# Reshaping a minibinder for an Acetobacter DUF2147 protein

The target was a DUF2147 domain-containing protein from Acetobacter.

Target sequence: MRARLLPCLCRAFFLSVGMSAAALPAFADKPTGEWVGMLVTDQGTCPDHQDSILQVETDRVAFTPATGTLVLRGKPDKNFTRLHAQLMLKDKDGKPLPWVFEGQPDGDSIKGVFGTPNCRAHIVLHRPQGSAWKNFMGD

Starting binder sequence: NLLFFIIVFIFALIIGILESQISFLKEKAKKEKDKKKKEKIEDQIPGLLREKYKYERMRNDFIKENQ

A model of the two together, with the target as the first chain:
């Protein structure tokens, strides 16, 4: 009697667990969310000493280069194929000092370029690493 | 070993606090109707994200070195 009930309970339990795990990566199909990468300076002196952050939302794009205090802002295009952000600064003489980011999705990453009048850099952005600790702790 | 779990637990606390702060700011910005105030709140988020990702990498490196 006990052995016959155990297989049945295991099947019901597995089905319930499987349905609970329906939160699939598919709703992350668009490039929305956070992206991380380090600028690689091609010309001049770009802020390449720590990670840059790209935030993509349905109605905004925000790029924060390694300096940490300046946020470039823009809006995504309709298809999220072009991610543009900019910040118009001025130097001490009042001359324009534009900071510009342009990016596009490329598979699991976003390839981008960053520029100011004083520098050019490229970047490959990836999703932040998932929490290996959460998996280790059995969460 | 007990020291390993204590250290990983401290990482989890730091990361959890940062996640809570980020979530609070995101909700606060979502509710803000004034564009300039909204952007001021949103500008606080990237620094916290960078700190969170830094501690996550440190935790992952610690776990890898002590497997």
């Amino acid at each position: 009697m006990r052995a016959r009930l155990l297989p049945c309970l295991c099947r019901a339990f597995f089905l319930s667990v499987g349905m609970s795990a329906a939160a699939l990566p598919a709703f992350a199909d668009k490039p929305t969310g956070e992206w991380v990468g380090m600028l690689v300076t091609d010309q001049g002196t770009c802020p390449d000493h720590q990670d840059s952050i790209l935030q993509v939302e349905t109605d905004r794009v925000a790029f924060t280069p390694a300096t940490g205090t300046l946020v470039l802002r823009g809006k995504p295009d309709k298809n999220f194929t072009r991610l543009h952000a900019q910040l118009m600064l001025k130097d001490k003489d009042g001359k324009p000092l534009p900071w510009v980011f342009e990016g596009q999705p490329d598979g699991d990453s976003i390839k981008g370029v960053f520029g100011t009048p004083n520098c050019r850099a490229h970047i490959v952005l990836h999703r932040p690493q998932g929490s290996a600790w959460k998996n280790f702790m059995g969460d | 070993n007990l020291l390993f779990f204590i250290i990983v637990f401290i990482f989890a606390l730091i990361i959890g606090i940062l996640e809570s702060q980020i979530s609070f700011l995101k909700e606060k910005a979502k509710k803000e109707k004034d564009k300039k105030k909204k952007e001021k709140i949103e500008d606080q988020i990237p620094g916290l994200l960078r700190e969170k990702y830094k501690y996550e990498r440190m935790r992952n490196d610690f776990i890898k070195e002590n497997q």

Every structure and every verdict on binding here came from prediction, not measurement.

## 1. E19K

The replacement E19K, in the binder's first helix, was predicted to be neutral. Neither side chain made a lasting contact with the target, which probably explains why the charge could be reversed. The starting design remained the parent.

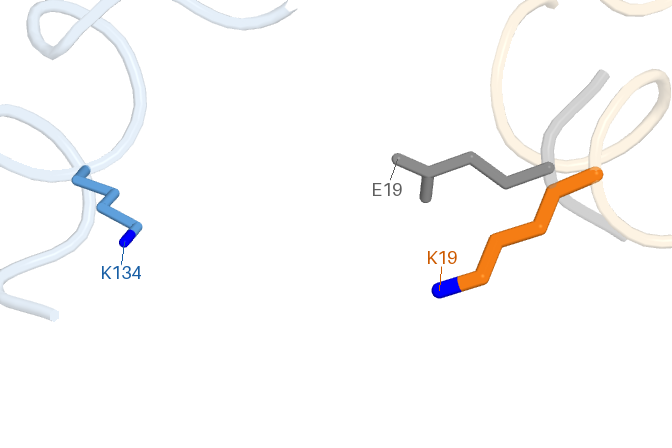
E19K near target K134, with the old side chain gray, the new one orange and the target's residues blue. Each close-up shows one of several predicted models, with close polar atoms joined by dashes; only those that persist from model to model count as bonds in the text.

## 2. L49R

Predicted affinity fell sharply with L49R, in the second helix. The leucine had rested against target E34 and Q55, and the mutant could not be placed reliably on the target. Although arginine might have paired with E34, the site seemed to prefer a compact, nonpolar side chain.

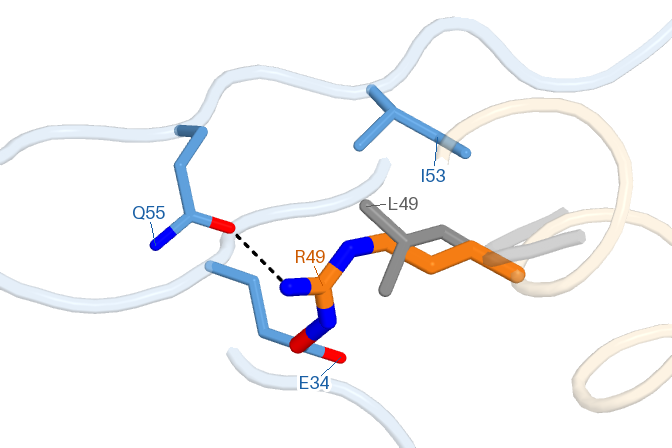
L49R beside target E34, I53 and Q55.

## 3. P46E

P46E was predicted to be strongly deleterious. This second-helix proline had sat against target T64, and with glutamate no convincing binding mode emerged. Proline is usually unwelcome within a helix, but its small ring or its effect on the backbone may have suited this close approach.

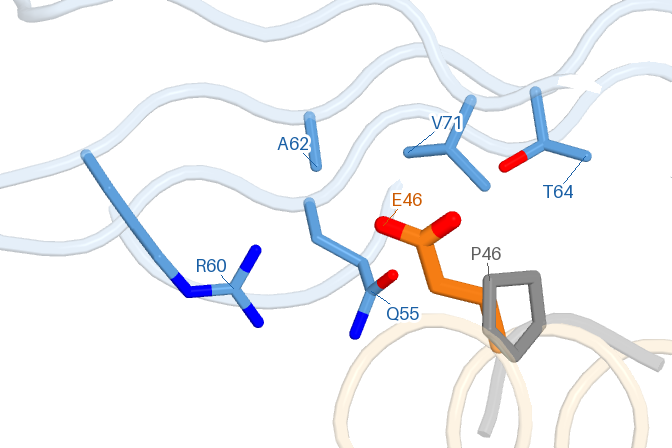
P46E overlaid on the parent's pose, near target Q55, R60, T64 and V71.

## 4. E42D, D43E and Y53E

The mutant combining E42D, D43E and Y53E was far less likely to bind, by the model, and its position became uncertain. In the parent, E42 formed salt bridges with target R60 and R73, D43 paired with the same R73 and touched target V71, and Y53 covered target V36, I53 and P128. Putting a carboxylate on that hydrophobic patch was a plausible cause, though resizing the two acids could also have strained their salt bridges.

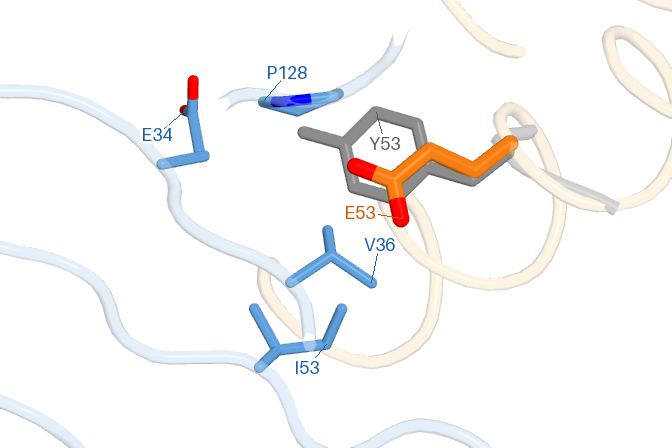
Y53E overlaid on the parent's pose, among target E34, V36, I53 and P128.

## 5. Y53F

With Y53F, predicted affinity rose, and this mutant became the parent. Phenylalanine kept the ring's contacts with target V36, I53 and P128 and added one with E34, while binder I63, farther along the second helix, reached target F136. The largely nonpolar patch apparently suited the ring better without a hydroxyl to accommodate.

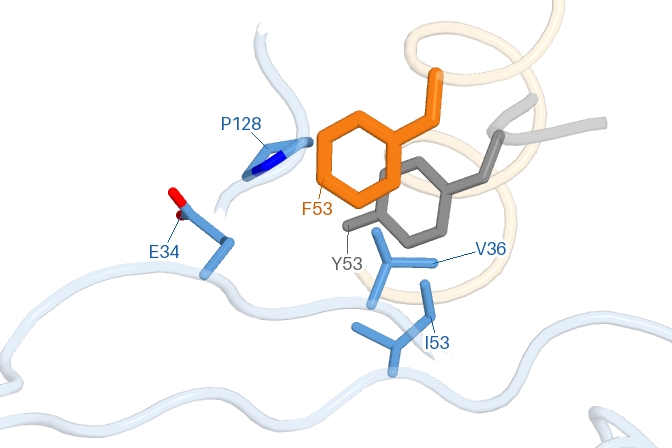
Y53F among target E34, V36, I53 and P128.

## 6. L49S

L49S was predicted to be very harmful. It removed the leucine that lay against target E34 and Q55, leaving no well-defined complex. Since both a long charged residue and a small polar one had fared badly, leucine's hydrocarbon bulk was probably what mattered.

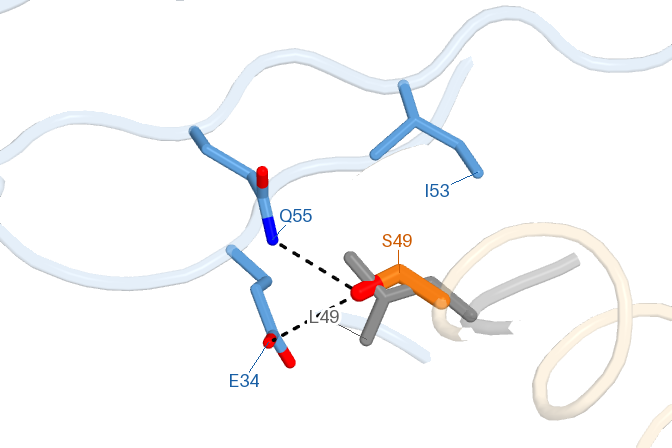
L49S beside target E34, I53 and Q55.

## 7. R50E

The charge reversal R50E brought a steep fall in predicted affinity. The second-helix arginine had leaned on target Q50, whereas the mutant found no dependable placement. Repulsion between the new glutamate and nearby target D51 offered a reasonable explanation.

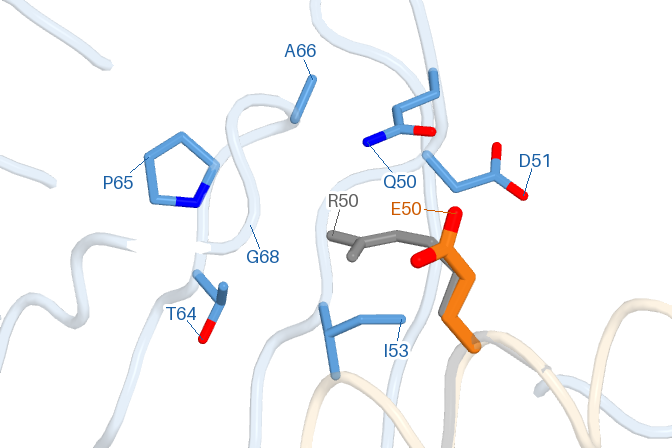
R50E overlaid on the parent's pose, near target Q50, D51 and I53.

## 8. E56D

Predicted affinity held about level with E56D, and the parent was retained. The glutamate had only grazed target P128, and the aspartate grazed Q129 instead, suggesting a peripheral position on the second helix. Binder I63 lost contact with target F136 at no evident cost.

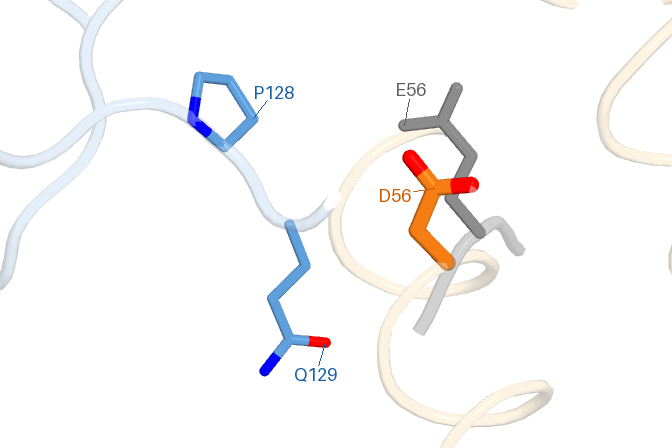
E56D beside target P128 and Q129.

## 9. D43N, P46W and F53R

Together, D43N, P46W and F53R were predicted to be highly deleterious. The parent's D43 had paired with target R73, its P46 had met target T64, and its F53 had covered the hydrophobic patch. The mutant had no trustworthy pose. Tryptophan may have crowded the proline's site, and arginine may have brought charge onto a nonpolar surface, but the effects could not be separated.

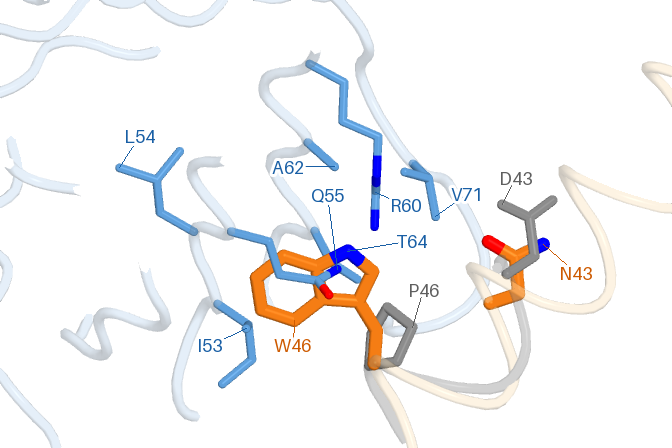
P46W and D43N overlaid on the parent's pose, near target Q55, R60, T64 and V71.

## 10. V8Y, S20Y and E39W

Predicted affinity dropped a long way with V8Y, S20Y and E39W. In the first helix, position 8 lost its glancing contact with target W133 and F136, while position 20 stayed clear of the target. In the second, W39 lay against target R73 as the glutamate had, and I63 parted from target F136. Losing a negative charge beside R73 or disturbing the packing near F136 might have contributed, but the contacts did not clearly explain so large a fall.

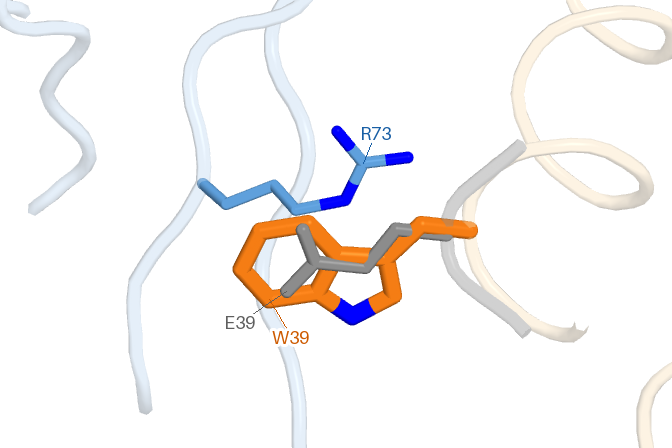
E39W beside target R73.

## 11. D43N

On its own, D43N was predicted to be beneficial, and it joined Y53F in the parent. Asparagine exchanged the salt bridge to target R73 for a hydrogen bond and settled against target V71. A neutral amide was perhaps easier than a carboxylate to bury beside valine. This also pointed to P46W, F53R or both as the trouble in mutant 9.

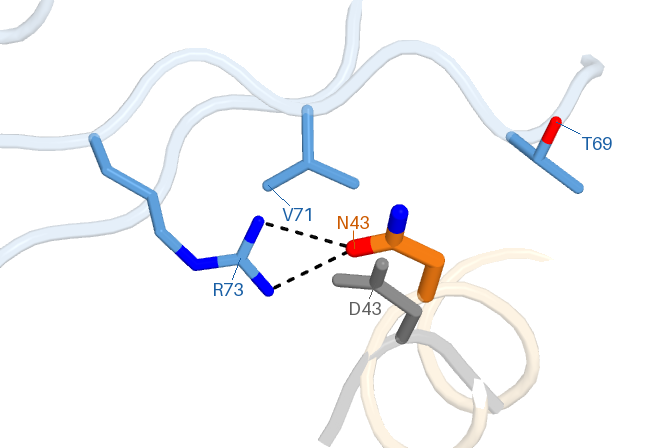
D43N beside target T69, V71 and R73.

## 12. P46I, R50T and N60T

The model made binding much less likely with P46I, R50T and N60T, and gave no clear docking arrangement. In the parent, these second-helix residues had touched target T64, I53 and W133, respectively. All the incoming side chains were β-branched, which may have strained the helix as well as altering its contacts, and none could be singled out.

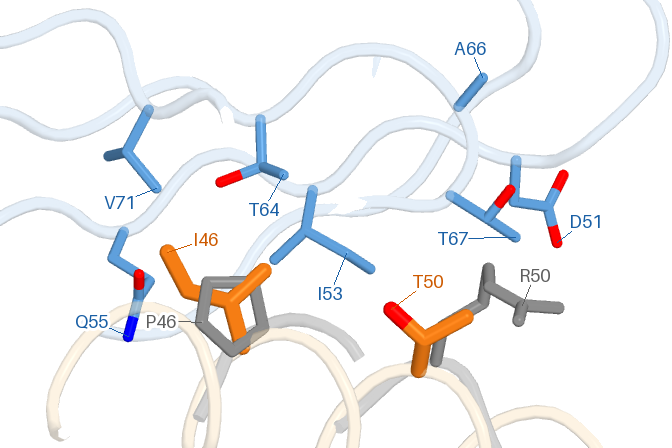
R50T and P46I overlaid on the parent's pose, near target D51, I53, T64 and V71.

## 13. F11Y

F11Y was predicted to be harmless, but brought no gain and was not kept. Neither ring engaged the target consistently from this first-helix position. A hydrogen bond appeared between binder R50 and target Q50 without shifting the outcome.

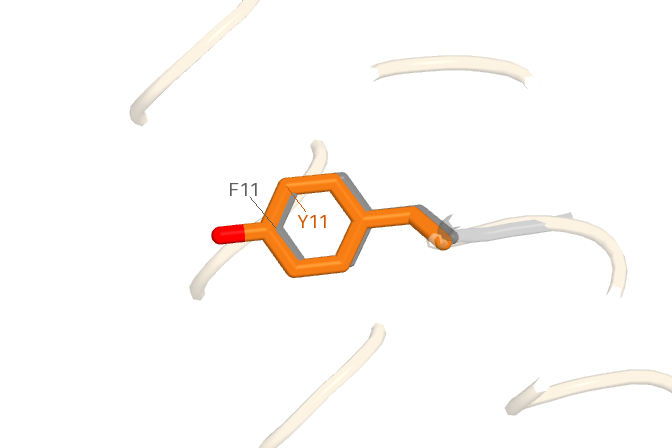
F11Y, with no target residue close enough to be drawn.

## 14. N43D, L49E and N60D

A large fall in predicted affinity followed N43D, L49E and N60D, and the complex became ill defined. The parent had used N43 against target V71 and R73, L49 against target E34 and Q55, and N60 against target W133. Earlier parents had docked with D43, so that reversion was unlikely to be the whole cause. An acid facing E34 was a natural suspect, though N60D could have contributed.

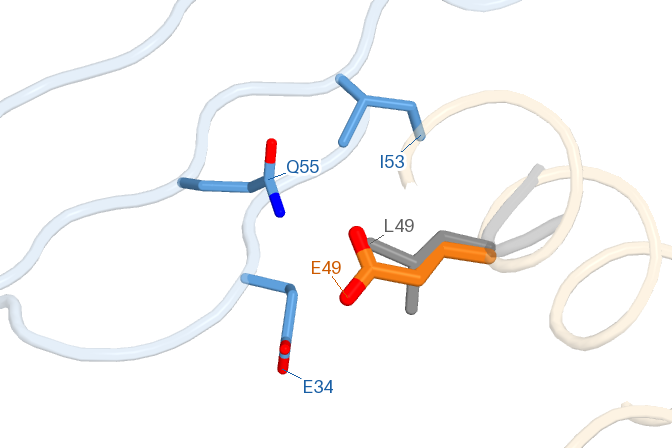
L49E overlaid on the parent's pose, beside target E34, I53 and Q55.

## 15. K26A, E39L and I63T

The combination of K26A, E39L and I63T was predicted to be severely harmful, with no reliable pose. Binder K26 had only brushed target E34, while E39 had lain against target R73 and I63 against target W133. Removing an acid beside the arginine, or nonpolar bulk beside the tryptophan, seemed likelier to matter than trimming the lysine, but none was tested alone.

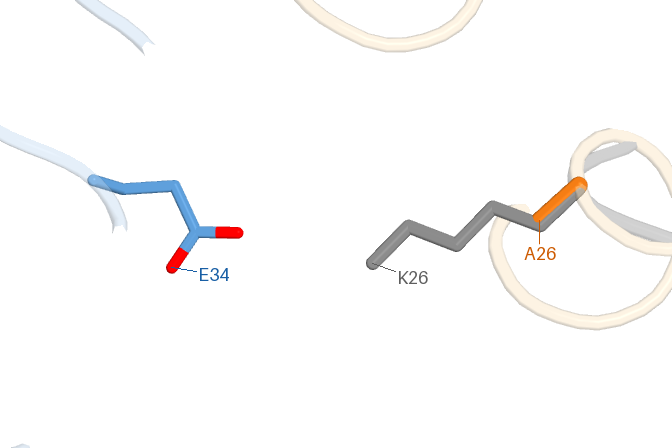
K26A overlaid on the parent's pose, beside target E34.

## 16. R57K

R57K left predicted affinity essentially unchanged, so the parent kept its arginine. Lysine preserved both the positive charge and the contact with target Q129, which probably made the two interchangeable. Binder F53 slipped away from target V36 without an apparent penalty.

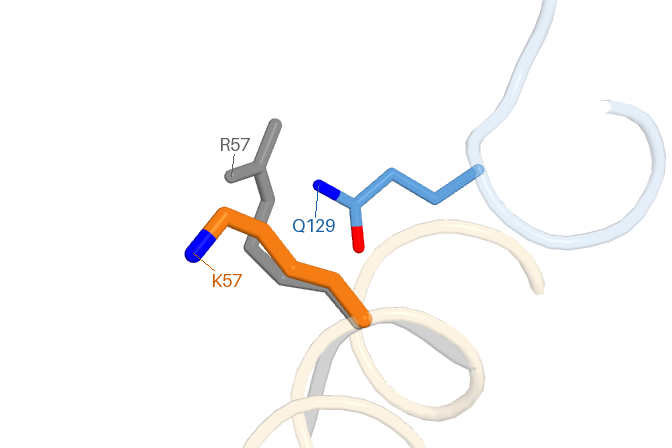
R57K beside target Q129.

## 17. F53R, N60D and K64A

With F53R, N60D and K64A, the mutant was far less likely to bind, by the model, and could not be positioned with confidence. Binder F53 had covered target E34, V36, I53 and P128, N60 had touched target W133, and K64 had lacked a regular partner. Every mutant with a charge at binder position 53 had fared badly, although always alongside other replacements, and the same was true of N60D.

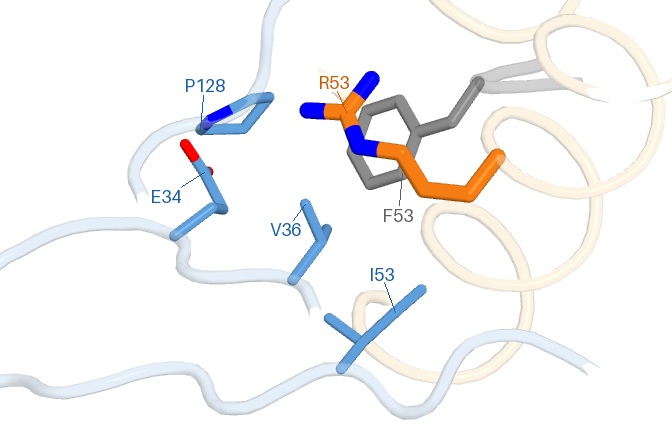
F53R among target E34, V36, I53 and P128.

## 18. R57K, R59A and N60S

R57K, R59A and N60S were together predicted to be helpful, and all were kept. K57 stayed against target Q129 and added a hydrogen bond between their backbones. A59 nestled against target W133, where arginine had only skimmed G130 and W133. S60 traded asparagine's packing on W133 for hydrogen bonds to the backbone of target G130 and W133, and touched G130 and A132. The binder's first helix also engaged, with F4 and V8 on target F136 and F11 on target W133.

Smaller side chains at 59 and 60 may have let the target's short helix approach both binder helices. R57K alone had been predicted to be neutral, but the gain could not be assigned to any single replacement.

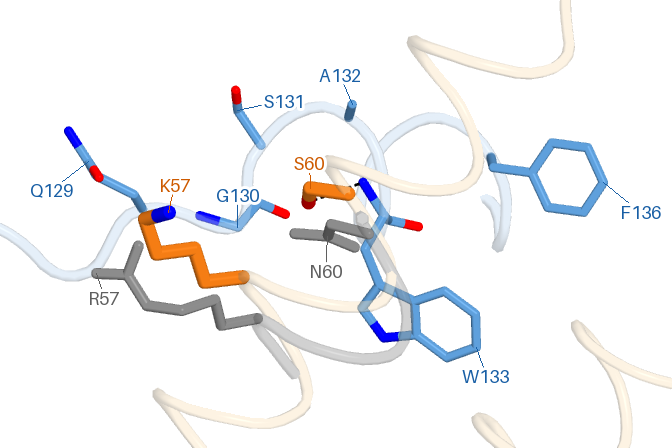
N60S and R57K near target Q129, G130, A132, W133 and F136.

## The best design and what the target wants

Mutant 18 was the best overall, carrying D43N, Y53F, R57K, R59A and N60S. Its predicted affinity was far above that of the starting design, and its interface was modelled with confidence.

Final binder sequence: NLLFFIIVFIFALIIGILESQISFLKEKAKKEKDKKKKEKIENQIPGLLREKFKYEKMASDFIKENQ

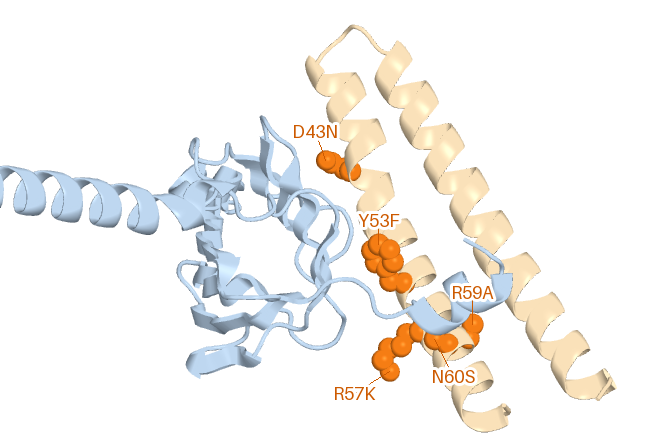
The final complex, with the target pale blue, the binder pale orange and the side chains that differ from the start as orange spheres.

The predictions favored an interface carried by the binder's second helix, with phenylalanine at 53 over target V36, I53 and P128, leucine at 49 against target Q55, and proline at 46 against target T64. Around these, they favored arginine at 50 near target Q50 and D51, and a neutral amide at 43 beside target V71 and R73. Binder E39 and E42 stayed beside the target's R60 and R73 patch, though neither was tested alone.

Toward the end of that helix, the favored combination had lysine at 57 and small residues at 59 and 60, with binder F4, V8, F11, A12, I15 and I63 forming a nonpolar surface for target W133 and F136. The predictions argued against arginine or serine at binder position 49 and glutamate at 46 or 50, and, less directly, against any charge at 53.